Client: My target is a PilZ domain-containing protein from Acetobacter: MEAVALMRTRYDRPRNNQTDSLLQFDSVQPSYEHSHEGMRVRRLRGFDSRTGHFPARIGDQCRLAFSAGGVALSARGATLQDVVRVVYLVKDASKLSSCGSFASDALGANRPATTVLVVEKFDRPEIEIELELIARIPEHALSA

My starting design is a 91-residue minibinder: MRRTRMVRLRVPIAVQDGGNLVVIGFASLEVPEDMLRDDGRGQSEEFARRVLEARLAAAAPEQREAVRREYERQREIDRRHNLPPNFVISL

A model of the two together, with the target as the first chain:
Amino acid sequence: MEAVALMRTRYDRPRNNQTDSLLQFDSVQPSYEHSHEGMRVRRLRGFDSRTGHFPARIGDQCRLAFSAGGVALSARGATLQDVVRVVYLVKDASKLSSCGSFASDALGANRPATTVLVVEKFDRPEIEIELELIARIPEHALSA
Amino acid sequence: MRRTRMVRLRVPIAVQDGGNLVVIGFASLEVPEDMLRDDGRGQSEEFARRVLEARLAAAAPEQREAVRREYERQREIDRRHNLPPNFVISL
Repeated sequence: MEAVALMRTRYDRPRNNQTDSLLQFDSVQPSYEHSHEGMRVRRLRGFDSRTGHFPARIGDQCRLAFSAGGVALSARGATLQDVVRVVYLVKDASKLSSCGSFASDALGANRPATTVLVVEKFDRPEIEIELELIARIPEHALSA
Repeated sequence: MRRTRMVRLRVPIAVQDGGNLVVIGFASLEVPEDMLRDDGRGQSEEFARRVLEARLAAAAPEQREAVRREYERQREIDRRHNLPPNFVISL
């Protein structure tokens, strides 16, 4: 079966006058964007694709979200070794340290830049973490 | 004339600790709204510098070197790959 198609159905327009912010919902499909800045994969969420269930622990969601990221990148000729930035969207910043070993396992020797966003909620309450990956485009890295 | 208002941001301070990404605190700063993209994220060099200054001011003295080192590490990655800084507000 093919990967979930790119969706651009909703956008979020946060106004940042608060300690935490709300993101727009669309909970089950990753999306990609291919641009001159590289390849961006968004809305990576760690659920079991067969059942639609999210594991309870943020670490398990993180592992699955990175795995989904690897699949999404490979469909475009890239790998997690091409990732230059990981954006972590989390409800509870104190839990982020639980993701370290799973992120490290997924990225191997790669040490991308990181961005952390703290969100008030996701569109489904069981979601603990969402990732965005920004990867360099392998074919274009040599022509710059 | 366009409306340019200041927005107060609360941004996390994240550092690597033994292979784990750990949020050690939050910094506050005010920026003009037009410094942000429609998705609420700043990507200009000036925005990145203001975020660093806010993080350094908020960090405990013993943490400031780690905060600066992480910033420099990330900026080196961005420059190597011809990417703008990708600093985002806490939403």

Where does it sit?

Consultant: Its strands lie against the target's Thr114–Val118 strand and the helix carrying Ala93, Leu96 and Gly100. Its second helix and tail reach target Val84, Arg85 and the Arg111–Pro112 loop. All structures and binding effects here are predictions, with no binder made or tested.

Client: What does the candidate G19E/G40A do?

Consultant: It is predicted to weaken binding. Binder Gly19 only grazes target Gly100, whereas Glu19 rests against Ser104. Position 40 makes no steady contact either way. The binder shifts, and its Arg41 loses a salt bridge to target Glu132, but neither swap can be singled out.

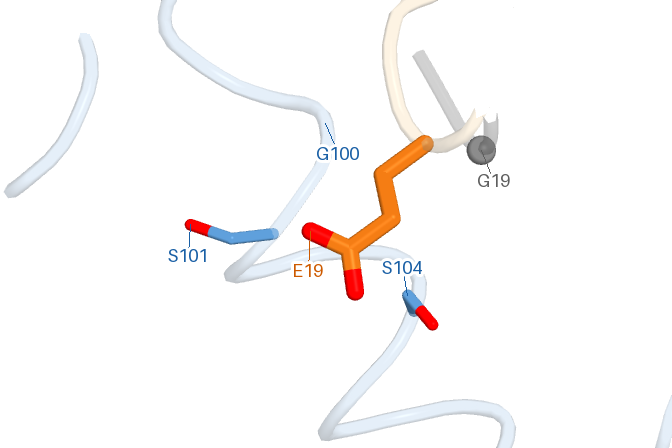
G19E near target Gly100, Ser101 and Ser104, with the old side chain gray, the new one orange and target residues blue. Dashes in these pictures mark polar contacts in a single prediction; the text counts only contacts that most of the models share.

Client: And N20S/V23W?

Consultant: The modelled interaction gets much weaker. Binder position 20 gives up target Gly100 and merely brushes Ser104. Trp23 trades valine's contact with target Ala93 for Leu96, Ser97 and Val116, while binder Leu21 loses Tyr88, Leu96 and Thr114. The large ring may be displacing its neighbor.

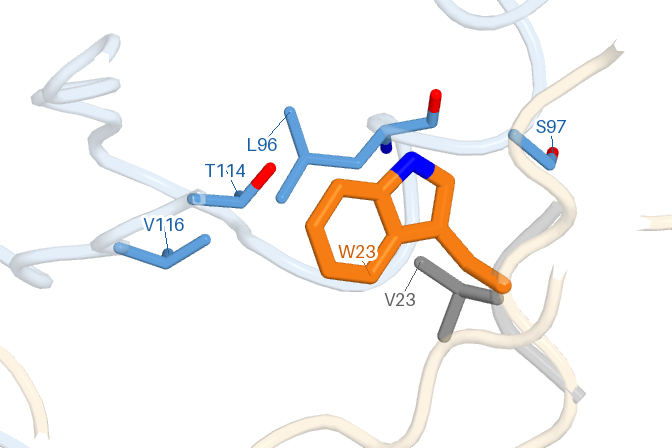
V23W with target Leu96, Ser97, Thr114 and Val116, the old binder overlaid on the new pose.

Client: What about I77V?

Consultant: That is predicted to impair binding severely. Ile77, on the binder's second helix, nestles against target Val84, Pro112 and Ala113. Valine, one carbon shorter, only skims them, so this nonpolar patch seems to need the extra reach.

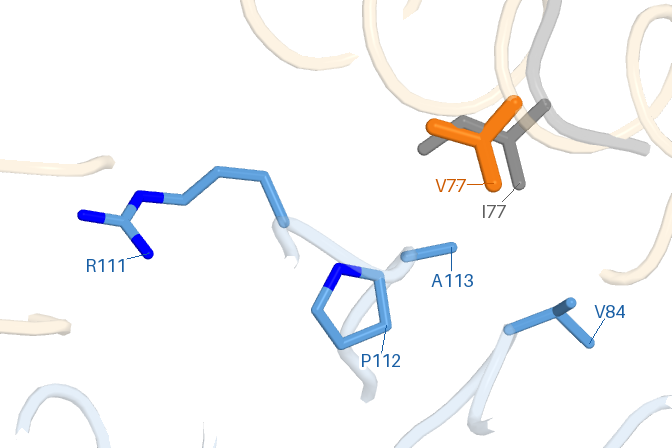
I77V beside target Val84, Arg111, Pro112 and Ala113.

Client: How does V23Y/H81M fare?

Consultant: It is predicted to diminish binding sharply. Binder Val23 originally meets target Ala93, and His81 meets Val84. The candidate has no reliable placement, so its contacts are unknown. An aromatic ring at 23 may again be too bulky, though both examples include another swap.

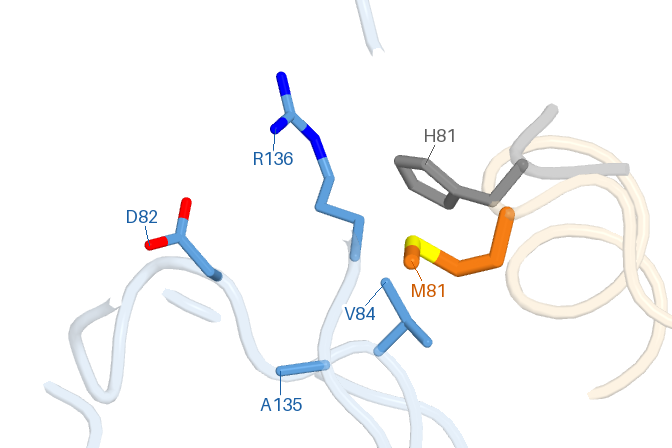
H81M overlaid on the earlier design's pose, near target Asp82, Val84, Ala135 and Arg136.

Client: What happens with L21Q?

Consultant: The modelled interaction becomes far weaker. Leu21, on the binder's second strand, sits among target Tyr88, Leu96 and Thr114, and with glutamine no dependable pose emerges. Burying a polar amide in that largely nonpolar pocket is probably costly.

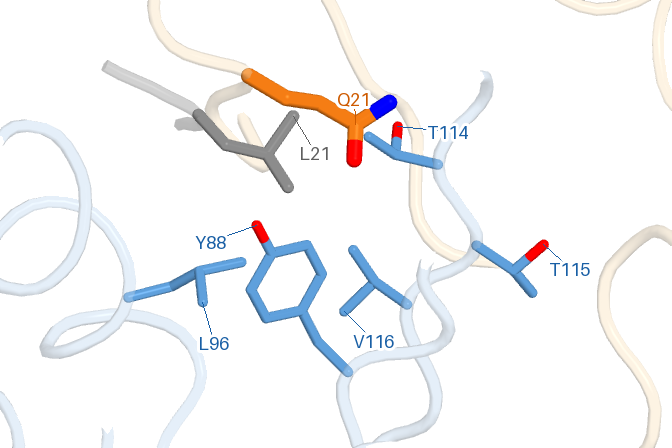
L21Q overlaid on the earlier design's pose, among target Tyr88, Leu96, Thr114 and Val116.

Client: And L21V?

Consultant: This swap is predicted to strengthen binding, and it becomes the running best. Valine keeps target Leu96 and Thr114 but lets go of Tyr88, and some hydrogen bonds disappear elsewhere, so the contacts don't explain the gain. Valine is nonpolar and favors strands, which may help.

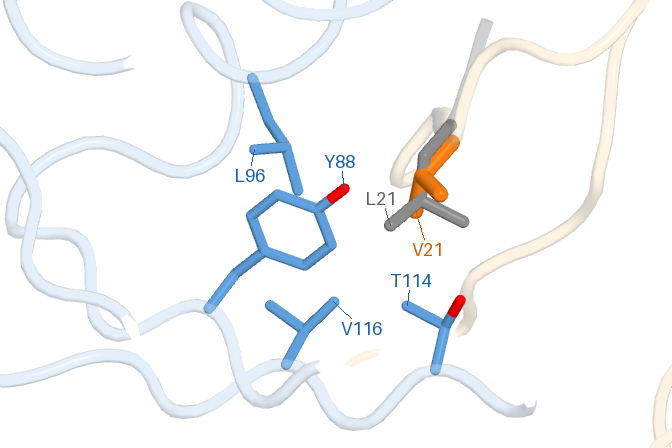
L21V with target Tyr88, Leu96, Thr114 and Val116.

Client: From there, what about V21R/P84H?

Consultant: Binding is predicted to weaken drastically, and no trustworthy pose is found. Binder Pro84 only brushes target Glu37, whereas Val21 lies against Leu96 and Thr114. A charge in that pocket is the likelier culprit, in keeping with the glutamine result.

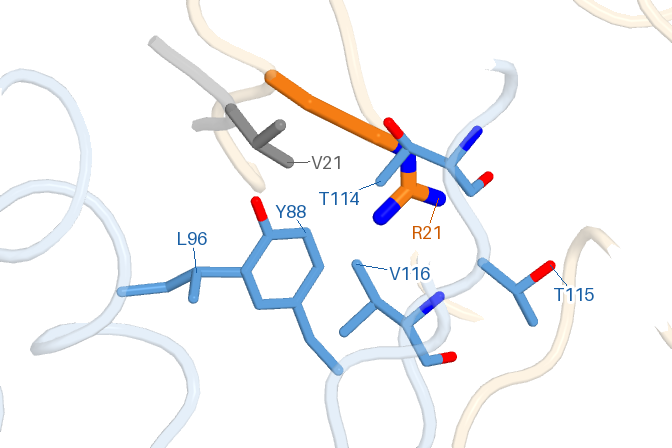
V21R overlaid on the earlier design's pose, among target Tyr88, Leu96, Thr114 and Val116.

Client: What does N86P do?

Consultant: It is predicted to impair binding. In the binder's tail, proline leans on target Arg85 as asparagine does, but the pose moves and binder Arg41 loses its salt bridge to target Glu132. Proline's ring may constrain the tail awkwardly.

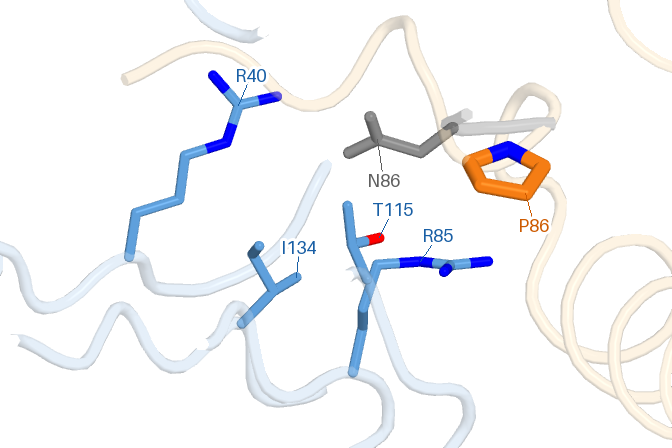
N86P near target Arg40, Arg85, Thr115 and Ile134.

Client: And G19H/N20T?

Consultant: The pair is predicted to boost binding and joins L21V in the running best. Where the binder's loop glycine hardly reaches target Ser104, His19 lies against Ala103, Ser104, Leu107 and Arg111 and hydrogen-bonds to the backbone of Gly108 and Asn110. A ring with polar nitrogens suits such a helix end. Thr20 keeps target Gly100 and adds Ser97, which also forms a backbone hydrogen bond with binder Val21. Either swap could contribute.

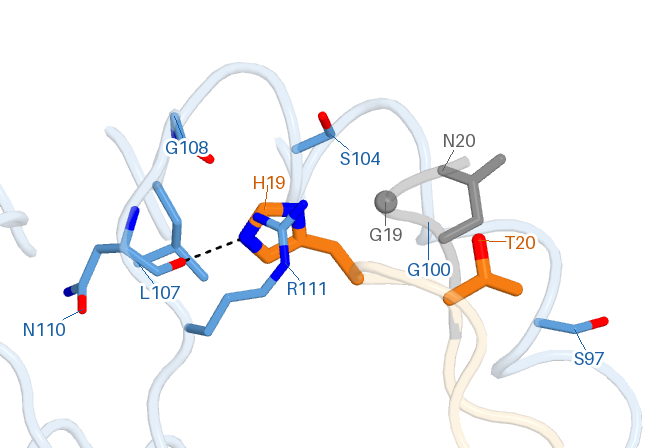
G19H/N20T with target Ser97, Gly100, Ser104, Leu107, Gly108, Asn110 and Arg111.

Client: How about Q16R/I89F?

Consultant: The modelled interaction gets far weaker, with no credible placement. In the running best, binder Gln16 hydrogen-bonds to target Thr114, and Ile89 just grazes Leu117. Arginine may disrupt that bond, or phenylalanine may crowd the tail.

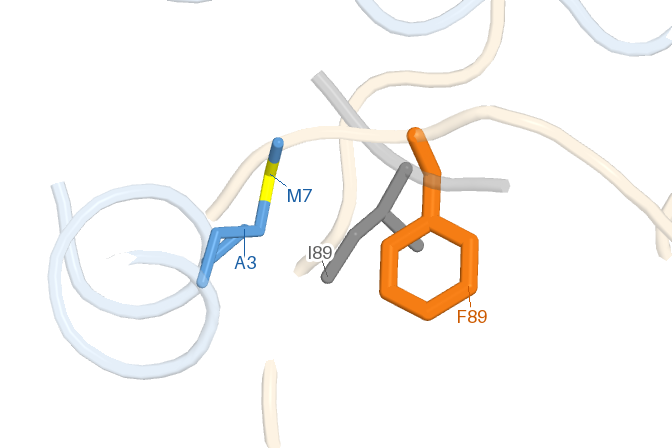
I89F overlaid on the earlier design's pose, near target Ala3 and Met7.

Client: What comes of R73H/I77V?

Consultant: Together they are predicted to diminish binding. Binder Arg73 hydrogen-bonds to the backbone of target Arg111 and Pro112, while histidine retains only Arg111. Val77 keeps Ala113 but exchanges Pro112 for Val84. Binder Gln74 also loses hydrogen bonds to target Arg85 and Thr114, suggesting that the shorter side chains unseat the helix.

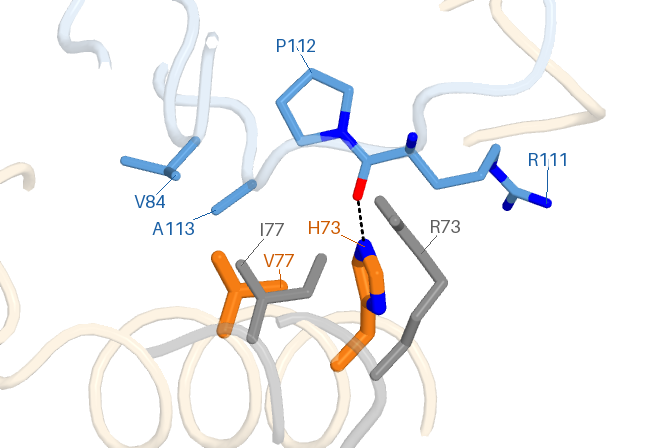
R73H/I77V beside target Val84, Arg111, Pro112 and Ala113.

Client: And I77V/N86L?

Consultant: This candidate is predicted to weaken binding. Binder Leu86 turns asparagine's now faint contacts into packing against target Arg85 and a backbone hydrogen bond with Thr115. But Val77 loses target Pro112, and binder Arg73 and Gln74 lose bonds to target Arg111 and Arg85, respectively. Given its earlier showing alone, I suspect I77V.

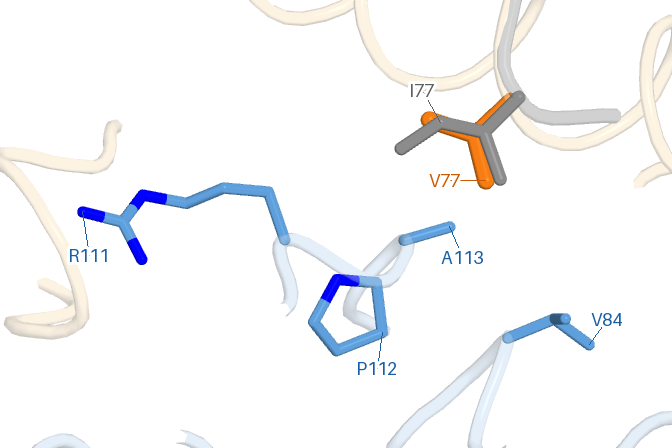
I77V beside target Val84, Arg111, Pro112 and Ala113.

Client: What about R37L/N86W?

Consultant: The modelled interaction gets weaker. Binder Leu37 removes a positive charge near target Arg40 and meets Arg10, while Trp86 reaches Arg85 and Ile134. Those changes look favorable, so the contacts explain little, although binder Leu83 does slip off target Val84.

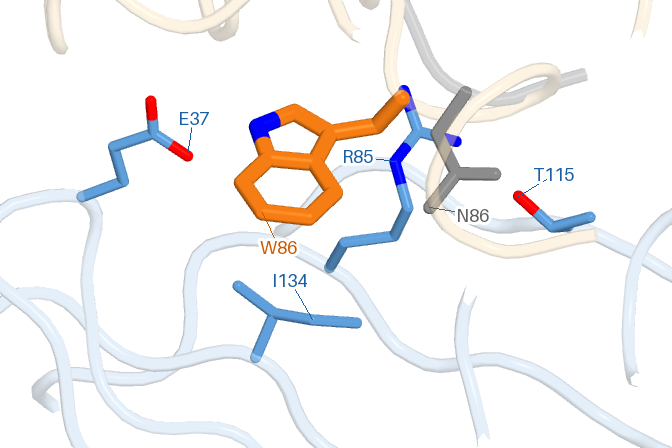
N86W with target Glu37, Arg85, Thr115 and Ile134.

Client: How does Q16Y do?

Consultant: It is predicted to impair binding greatly. On the binder's first strand, tyrosine abandons glutamine's hydrogen bond to target Thr114 and settles against Arg111. Binder His19 loses target Ala103, Ser104 and Leu107, so the ring probably disturbs that neighboring loop too.

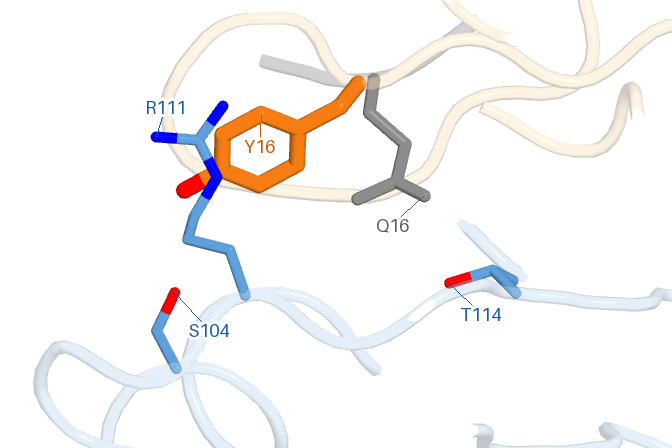
Q16Y near target Ser104, Arg111 and Thr114.

Client: And R73H alone?

Consultant: Binding is predicted to diminish. Histidine only skims target Arg111 and Pro112, without arginine's hydrogen bonds to their backbone, and binder Gln74 loses a bond to target Thr114. Arginine's length and hydrogen-bond donors appear to matter here.

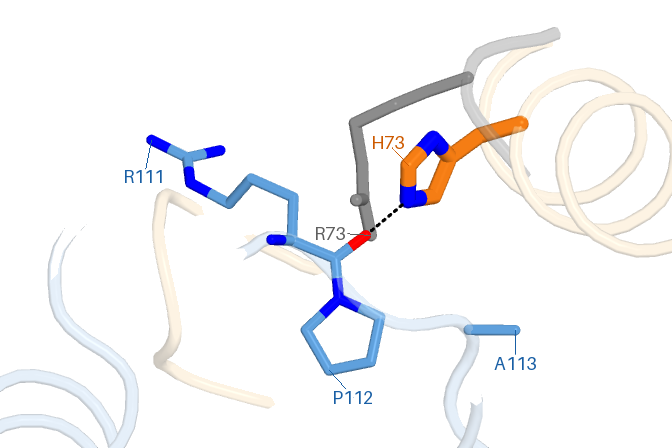
R73H beside target Arg111, Pro112 and Ala113.

Client: What does A14I/N86L do?

Consultant: It is predicted to improve binding and becomes the running best. Binder Ala14 scarcely reaches target Val116, whereas isoleucine presses against both Thr114 and Val116, plausibly filling a gap. Leu86 lies along target Arg85, with its backbone hydrogen-bonded to Arg85 and Thr115. Binder Thr20 loses target Gly100 and Gln74 loses a bond to Thr114, apparently a tolerable price. The credit can't be divided between the swaps.

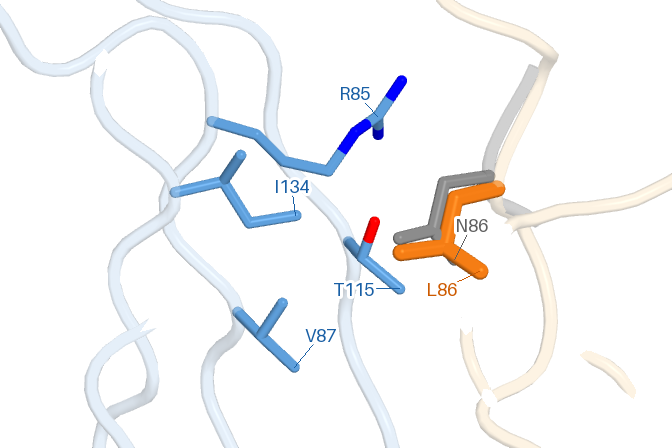
N86L with target Arg85, Val87, Thr115 and Ile134.

Client: Which design is best overall?

Consultant: That one, carrying A14I/G19H/N20T/L21V/N86L. It is predicted to bind far more strongly than the start, with a confidently modelled interface: MRRTRMVRLRVPIIVQDGHTVVVIGFASLEVPEDMLRDDGRGQSEEFARRVLEARLAAAAPEQREAVRREYERQREIDRRHNLPPLFVISL

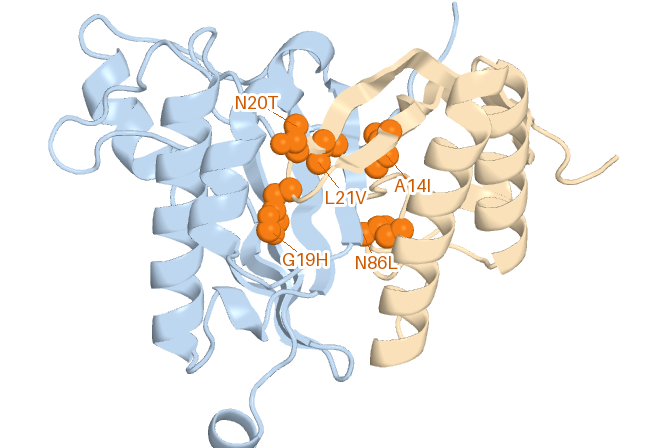
The final complex, with the target pale blue, the binder pale orange and side chains that differ from the start as orange spheres.

Client: So what does this target want from a binder?

Consultant: The predictions favor compact nonpolar side chains against target Ala93, Leu96, Thr114 and Val116, supplied by binder Val21, Val23 and Ile14. They favor binder Gln16 bonding to target Thr114, and His19 with Thr20 along the target's helix. On the binder's second helix, they favor Arg73 reaching the target's loop backbone and Ile77 covering Pro112 and Ala113, with Gln74 and Asp78 retained against target Arg85. Binder Leu86 also fits beside that arginine, though its support, like that for 14, 19 and 20, comes from paired swaps.

They disfavor polar side chains at binder position 21, tyrosine at 16, shorter residues at 73 or 77, proline at 86 and, less certainly, aromatic rings at 23.